The target was an SseB family protein from Phascolarctobacterium succinatutens.

Target sequence: MLHPSTDIIMNAQQFFAADQSEANLVKLLHAVSVMLQEGAEVLIPTAADAPEGQLLLQTQTTESGLEYMTAYSSKEAYEQGEPCNVISRPLVNYFEAILQMDGIAGIIFNPA

Starting nanobody, numbered sequentially along the chain: EVQLVESGGGLVQAGGSLRLSCVASGITVLGFPVAWYRQPPGNERDWVATIGDRRTNYADSVKGRFTVSRDNAKNTLYLQMNSLEPEDTATYYCWDIFNDIWGQGTLVTVSS

The two are predicted to dock like this:
Amino acid sequence: MLHPSTDIIMNAQQFFAADQSEANLVKLLHAVSVMLQEGAEVLIPTAADAPEGQLLLQTQTTESGLEYMTAYSSKEAYEQGEPCNVISRPLVNYFEAILQMDGIAGIIFNPA
Amino acid sequence: EVQLVESGGGLVQAGGSLRLSCVASGITVLGFPVAWYRQPPGNERDWVATIGDRRTNYADSVKGRFTVSRDNAKNTLYLQMNSLEPEDTATYYCWDIFNDIWGQGTLVTVSS
């Protein structure tokens, strides 16, 4: 690999997917913390059927009924996902807004 | 670009009522939280209420007297203030949490 990815979330997710140890979970949490501290932006999928003049953000619902917001941690991650419209915002602002919402269990990064 | 404009402030006698409006211009995210804050003269901004997608939370000092509502079609947030007290005297601001945008404020003065 001549130019490895600089997407620390994608990298940490690959480690955790291969080995779901506590150490690899900590790497993922650390990557999120770094993005928050640096004011890093994420790409946030929007829904096509929003009312005129407004945005509606995509969610995913698990089989157990938990609802999550989604984000792509980089342009590289976004390009590997299904085509969708996105907006870019600092992750910290996204987190703070989500914490004020009922019924949202968290954020899924880089959804399949 | 989101801009917020508060209106409806003025002079009111104790025990009276007043309704404030916060009008958003630009493209907003449907259902995302917006908050009311107030800044009494010479003091820091205090949280008043937050309206999320399904729930509104209030500071203890205003619970039962103030009601927040939202008209998404008009991109407008309302603060209905009843049983006003001199301690409610402040400049009232709305805050779009996701975009981190504050309005310019509207002054409410409650006389005894």
């Amino acid at each position: 690999m001549l130019h490895p990815s600089t997407d620390i979330i994608m990298n940490a997710q690959q480690f955790f997917a291969a080995d779901q140890s506590e150490a690899n979970l900590v790497k993922l949490l650390h990557a999120v913390s770094v993005m928050l501290q640096e004011g890093a932006e994420v790409l946030i999928p929007t829904a096509a059927d929003a009312p005129e003049g407004q945005l509606l953000l995509q969610t995913q619902t698990t089989e157990s009924g938990l609802e999550y917001m989604t984000a792509y941690s980089s342009k590289e991650a976004y390009e590997q996902g299904e085509p969708c419209n996105v907006i870019s915002r600092p992750l910290v602002n996204y987190f703070e807004a989500i914490l004020q919402m009922d019924g949202i269990a968290g954020i899924i990064f880089n959804p399949a | 670009e989101v801009q917020l404009v508060e209106s409806g402030g003025g002079l009111v006698q104790a025990g009276g009522s007043l309704r404030l409006s916060c009008v958003a211009s630009g493209i907003t995210v449907l259902g995302f939280p917006v908050a009311w804050y107030r800044q009494p003269p010479g003091n820091e901004r205090d949280w008043v209420a937050t309206i999320g997608d399904r729930r509104t939370n209030y500071a203890d000092s205003v619970k039962g007297r103030f009601t927040v509502s939202r008209d998404n079609a008009k991109n407008t947030l309302y603060l209905q203030m009843n049983s006003l007290e001199p301690e409610d005297t402040a400049t009232y601001y709305c805050w779009d949490i996701f975009n981190d945008i504050w309005g310019q404020g509207t002054l409410v003065t409650v006389s005894s």

All structures and outcomes described here were computed, and none was measured.

## Mutant 1: Pro33Ala

Pro33Ala, in CDR1 of the binder, was predicted to impair binding. The proline had rested against target Ala97, Gln100 and Met101, whereas the mutant could not be placed reliably. Alanine may have offered too little surface here, or left the loop less rigid.

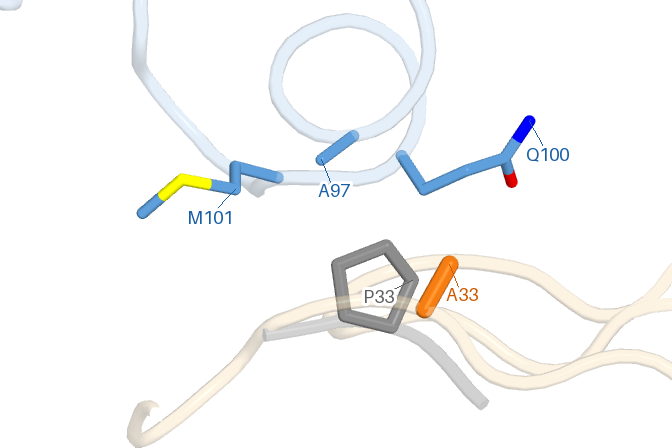
Pro33Ala beside target Ala97, Gln100 and Met101, with the old side chain gray, the new one orange and target residues blue. Throughout, dashed lines are the polar contacts of just the one model drawn; a bond that most other predictions lack is treated as absent in the text.

## Mutant 2: Phe98Glu

With Phe98Glu in CDR3, predicted affinity was much lower. The phenyl ring had lain among target Ile44, Ile87, Arg89 and Tyr94, and no dependable model of the new complex emerged. Burying a carboxylate in this largely nonpolar site probably cost more than the nearby arginine could repay.

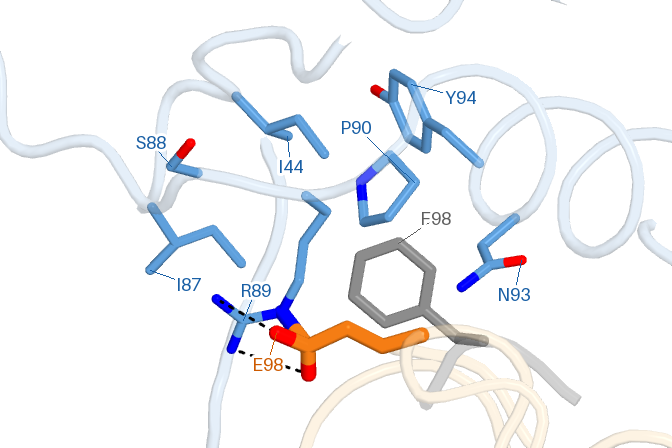
Phe98Glu with target Ile44, Ile87, Arg89 and Tyr94.

## Mutant 3: Ile97Arg+Phe98Tyr

The CDR3 pair Ile97Arg+Phe98Tyr was predicted to be strongly deleterious. Binder Ile97 had leaned on helical target residues Glu96 and Ala97, next to the site occupied by binder Phe98. Both mutations added polarity, but the mutant's binding mode was uncertain and their effects could not be separated.

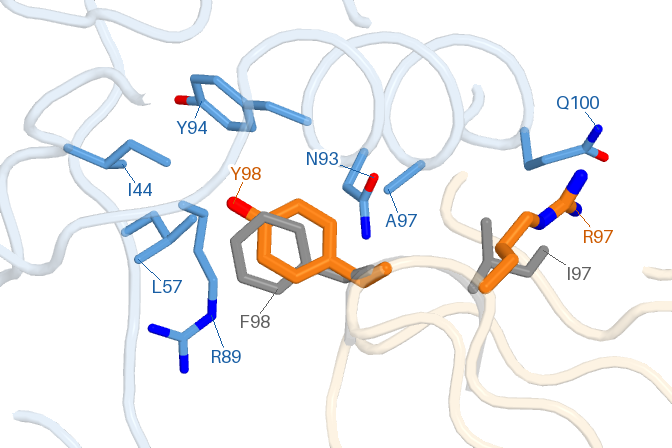
Ile97Arg+Phe98Tyr overlaid on the parent pose, near target Arg89, Tyr94 and Ala97.

## Mutant 4: Phe32Leu+Phe98Arg

Phe32Leu+Phe98Arg was predicted to impair binding severely. In CDR1, Phe32 had touched target Leu57, Met69, Tyr94, Ala97 and Met101. The mutant, which had no convincing pose, lost two aromatic rings and gained a positive charge that target Arg89 may have repelled.

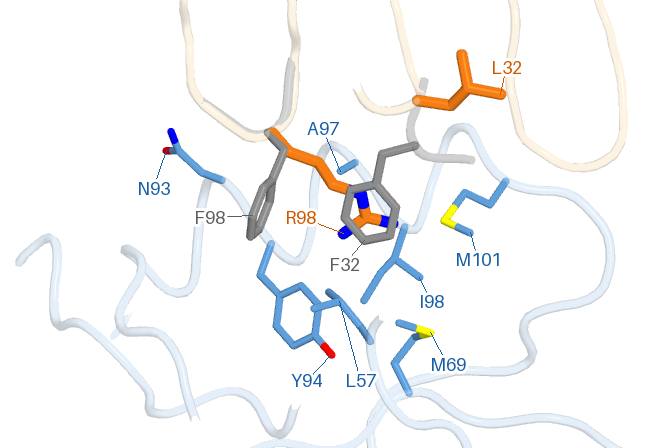
Phe32Leu+Phe98Arg overlaid on the parent pose, near target Leu57, Met69, Tyr94 and Met101.

## Mutant 5: Gly26Pro+Pro33Gln+Asp100Asn

Predicted affinity was far lower for Gly26Pro+Pro33Gln+Asp100Asn. Gly26 in CDR1 and Asp100 in CDR3 had only grazed target Gly53 and Asn93, respectively, while binder Pro33 had made closer contact. Adding one proline and removing another could have reshaped CDR1, although no trustworthy pose was available to show this.

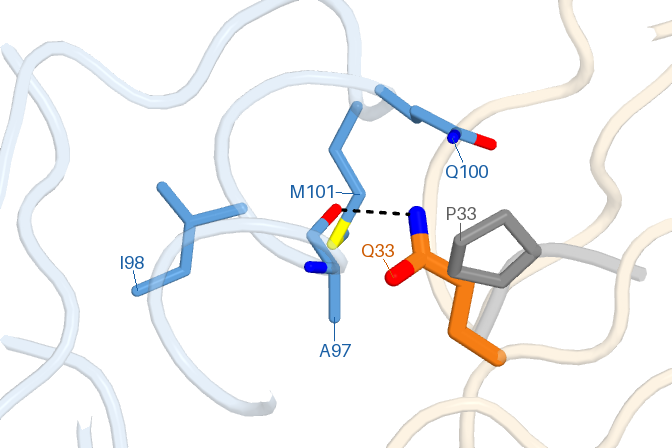
Pro33Gln with target Ala97, Gln100 and Met101.

## Mutant 6: Phe98Tyr

On its own, Phe98Tyr was predicted to be highly deleterious. Adding a single hydroxyl to the ring that had contacted target Ile44, Ile87, Arg89 and Tyr94 left the binder's placement unresolved. The site may have lacked room or a hydrogen-bond partner for that group, which could also account for mutant 3.

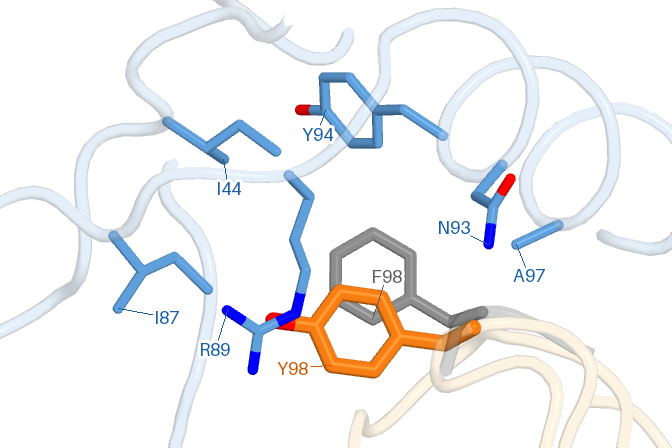
Phe98Tyr overlaid on the parent pose, among target Ile44, Ile87, Arg89 and Tyr94.

## Mutant 7: Phe98Leu

Phe98Leu was predicted to improve binding, and this mutant became the parent sequence. Leucine kept the contacts with target Arg89 and Tyr94 but gave up those with Ile44 and Ile87. The contacts alone did not explain the gain; a smaller, still nonpolar side chain may simply have fitted more comfortably.

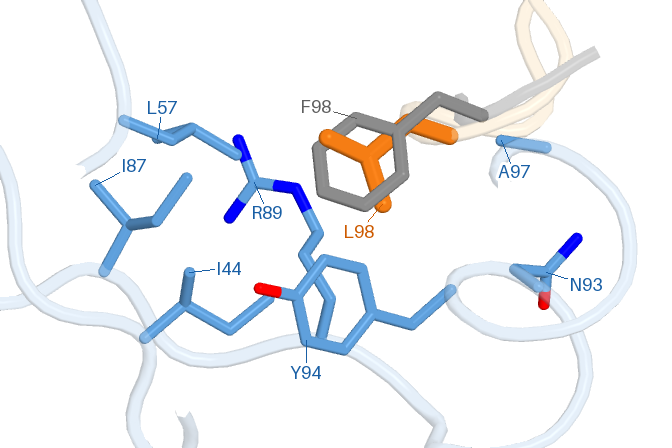
Phe98Leu with target Ile44, Ile87, Arg89 and Tyr94.

## Mutant 8: Arg54Gly+Leu98Phe

Relative to the new parent sequence, Arg54Gly+Leu98Phe had lower predicted affinity. Position 54 in CDR2 only brushed target Asp102, whether as arginine or glycine. The restored phenylalanine regained target Ile44 and Ile87 and also reached Ala97, so broader contact again failed to help. This agreed with mutant 7, although the glycine could have contributed.

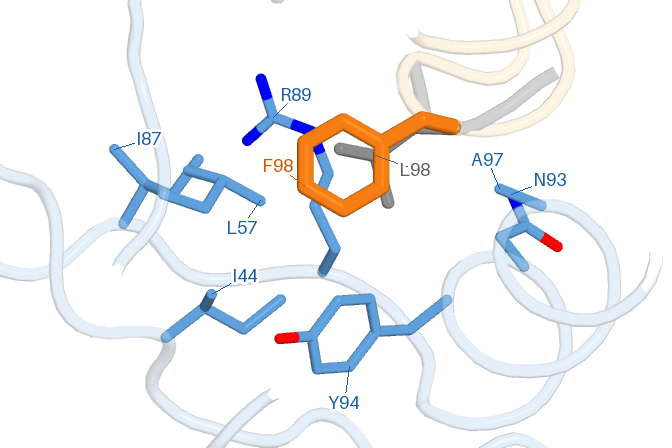
Leu98Phe with target Ile44, Ile87, Tyr94 and Ala97.

## Mutant 9: Thr28Asn

The CDR1 mutation Thr28Asn was predicted to be deleterious. Both residues formed the same main-chain hydrogen bond with target Leu55, leaving the loss unexplained by contacts. The β-branched threonine may have better supported the local backbone conformation.

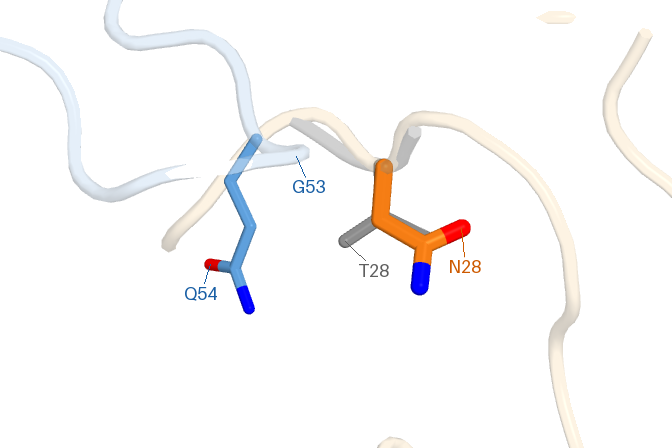
Thr28Asn beside target Gly53 and Gln54.

## Mutant 10: Phe32Asp+Asp53Ala+Arg54Gly

Predicted affinity was much higher with Phe32Asp+Asp53Ala+Arg54Gly, and all three mutations were carried forward. Where binder Phe32 had covered a hydrophobic patch, Asp32 lay against target loop residues Leu56 and Leu57 and hydrogen-bonded to the backbone of Leu57. In CDR2, Ala53 only skimmed target Met101, on which the aspartate had rested, and Gly54 made no lasting contact.

The binder also shifted. Its Tyr37 and Thr50 gained hydrogen bonds to target Gln100, and its Val29 exchanged target Leu57 for Gly53. Binder Ile27 left target Gln54, and binder Thr28 lost its bond to target Leu55. A carboxylate suits an exposed backbone amide, and removing binder Asp53 may have spared a charge beside methionine, but no single mutation could be credited.

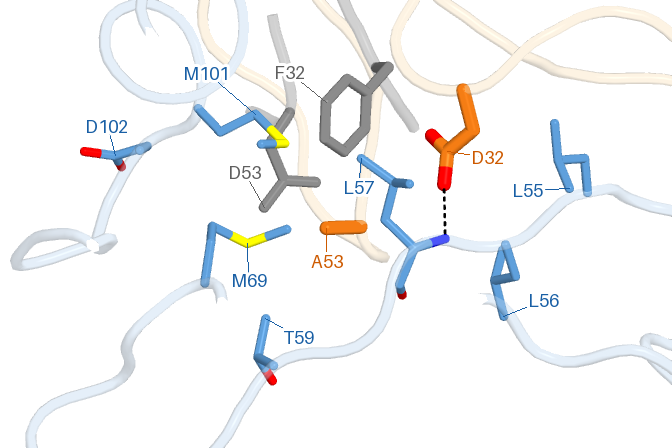
Phe32Asp+Asp53Ala with target Leu56, Leu57, Thr59 and Met101.

## Mutant 11: Arg55Tyr

Arg55Tyr, in CDR2, was predicted to impair binding greatly. The arginine had formed a salt bridge with target Glu67 and a hydrogen bond to the backbone of Asp102, whereas tyrosine retained only the contact with Met101. The binder moved, making some new contacts but breaking the bond between its Asp32 and target Leu57. A neutral ring apparently could not replace a long, cationic hydrogen-bond donor at this acidic patch.

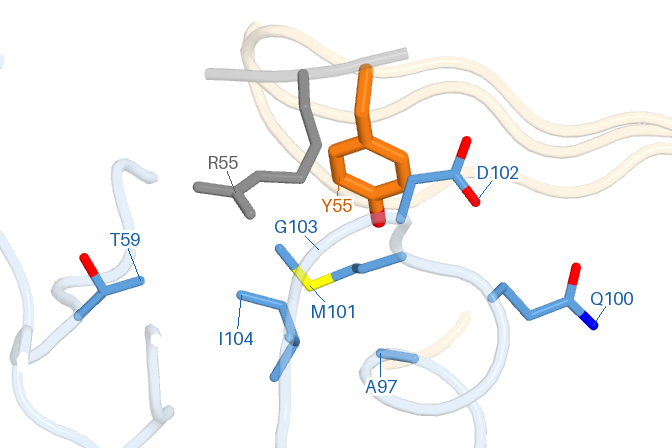
Arg55Tyr with target Met101, Asp102 and Ile104.

## Mutant 12: Pro33Gly+Asp100Asn

Pro33Gly+Asp100Asn was predicted to be beneficial and entered the parent sequence. Glycine loosened the contact with target Ala97 and Met101, while binder position 100 remained on the fringe of target Asn93. Elsewhere, binder Leu30 and Asp32 gained backbone hydrogen bonds with target Gln54 and Leu55, respectively, and binder Ala53 met target Met69. Binder Val29 and Leu98 each gave up some packing.

Glycine may have freed CDR1 to settle along the target loop, although its effect was not isolated. Replacing the same proline with alanine had been unfavorable before the shift in pose, suggesting that the preference depended on context or on glycine's particular flexibility.

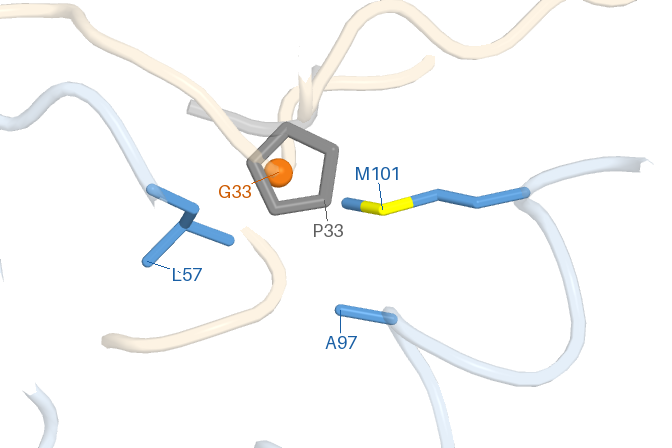
Pro33Gly with target Leu57, Ala97 and Met101.

## Mutant 13: Arg55Val+Ile97Pro

For Arg55Val+Ile97Pro, predicted affinity was far lower. The complex could not be modelled with confidence, but valine could not have reproduced the salt bridge to target Glu67. Proline, replacing the isoleucine that had lain on target Glu96 and Ala97, may additionally have distorted CDR3.

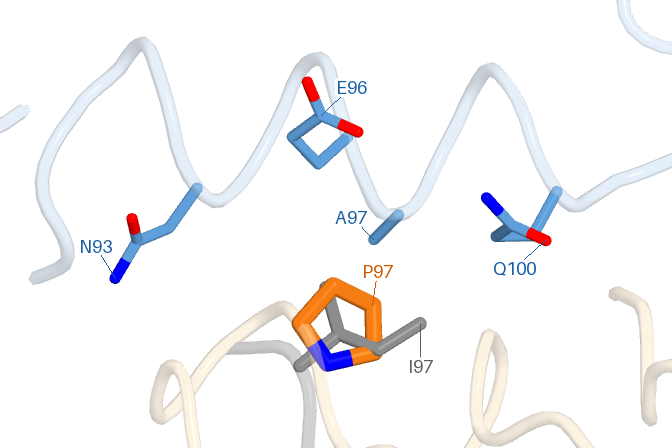
Ile97Pro with target Asn93, Glu96, Ala97 and Gln100.

## Mutant 14: Asp32Phe+Gly33Val+Ala53Pro

The combination Asp32Phe+Gly33Val+Ala53Pro was predicted to be deleterious. Phenylalanine touched target Leu55, Leu56, Leu57 and Ile87, valine rested on target Ala97 and Met101, and proline contacted target Met101 in place of Met69. However, the hydrogen bonds from binder positions 30 and 32 to the target loop disappeared. The added nonpolar contact seemingly did not make up for them.

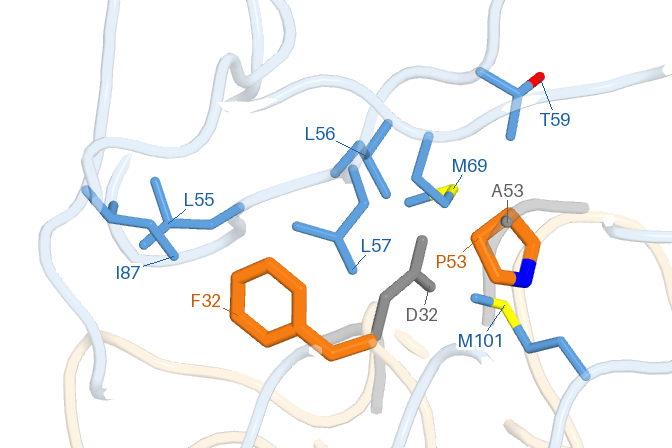
Asp32Phe+Ala53Pro with target Leu55, Leu57, Met69 and Met101.

## Mutant 15: Asp32Phe+Asn99Gln+Asn100Asp

Asp32Phe+Asn99Gln+Asn100Asp was predicted to impair binding severely. It removed the carboxylate bonded to the backbone of target Leu57, lengthened the CDR3 amide bonded to target Arg89, and restored a charge near target Asn93. Disturbing two polar anchors was a plausible cause, but no reliable pose showed which change mattered.

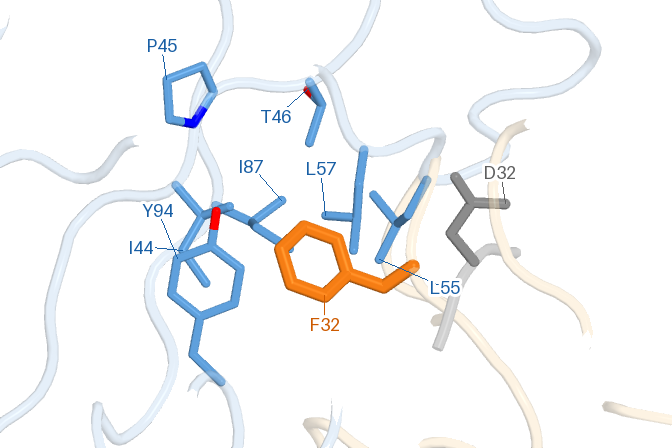
Asp32Phe overlaid on the parent pose, near target Leu55, Leu57 and Ile87.

## Mutant 16: Leu98Phe

Leu98Phe alone was predicted to be roughly neutral, and the parent sequence was retained. Both residues contacted target Leu57, Arg89 and Tyr94 and made a backbone hydrogen bond with Asn93. The ring also reached target Ile44, Leu55 and Ala97, but binder Ala53, Arg55 and Asn72 lost packing elsewhere, perhaps offsetting that gain. Leucine's earlier advantage thus appeared to depend on the surrounding sequence.

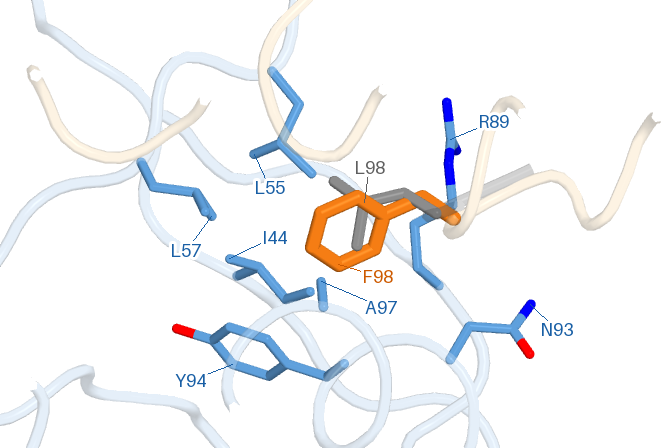
Leu98Phe with target Ile44, Leu55, Leu57, Arg89 and Tyr94.

## What the predictions favored

The best design was mutant 12, which carried Phe32Asp+Pro33Gly+Asp53Ala+Arg54Gly+Phe98Leu+Asp100Asn. Its predicted affinity was much higher than that of the starting nanobody, and its interface was modelled with confidence.

Final sequence: EVQLVESGGGLVQAGGSLRLSCVASGITVLGDGVAWYRQPPGNERDWVATIGAGRTNYADSVKGRFTVSRDNAKNTLYLQMNSLEPEDTATYYCWDILNNIWGQGTLVTVSS

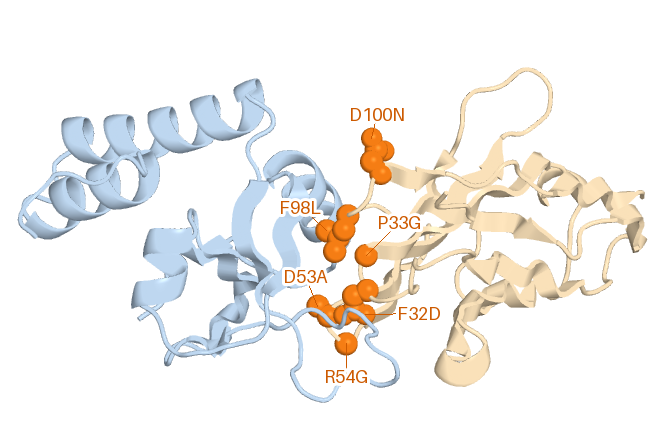
The final complex, with the target pale blue, the binder pale orange and side chains that differ from the start shown as orange spheres.

The predictions favored a binder anchored through all three CDRs. In CDR1, Leu30 and Asp32 hydrogen-bonded to the target loop from Gln54 to Leu57, accompanied by small residues at binder positions 33, 53 and 54, whose individual contributions were not resolved. In CDR2, position 55 called for a long, positive side chain able to bridge target Glu67 and the backbone of Asp102. In CDR3, position 98 needed a nonpolar side chain against target Arg89 and Tyr94, with leucine matching or surpassing phenylalanine.

Around these anchors, binder Ile97 covered target Glu96 and Ala97, binder Asn99 bonded to target Arg89, and binder Tyr37, Trp47 and Thr50 all hydrogen-bonded to target Gln100, although none was mutated alone. The predictions argued most clearly against a charge or hydroxyl at position 98 and against losing Arg55. They also disfavored mutants that introduced prolines into the loops or traded the hydrogen bonds of Asp32 for hydrophobic bulk.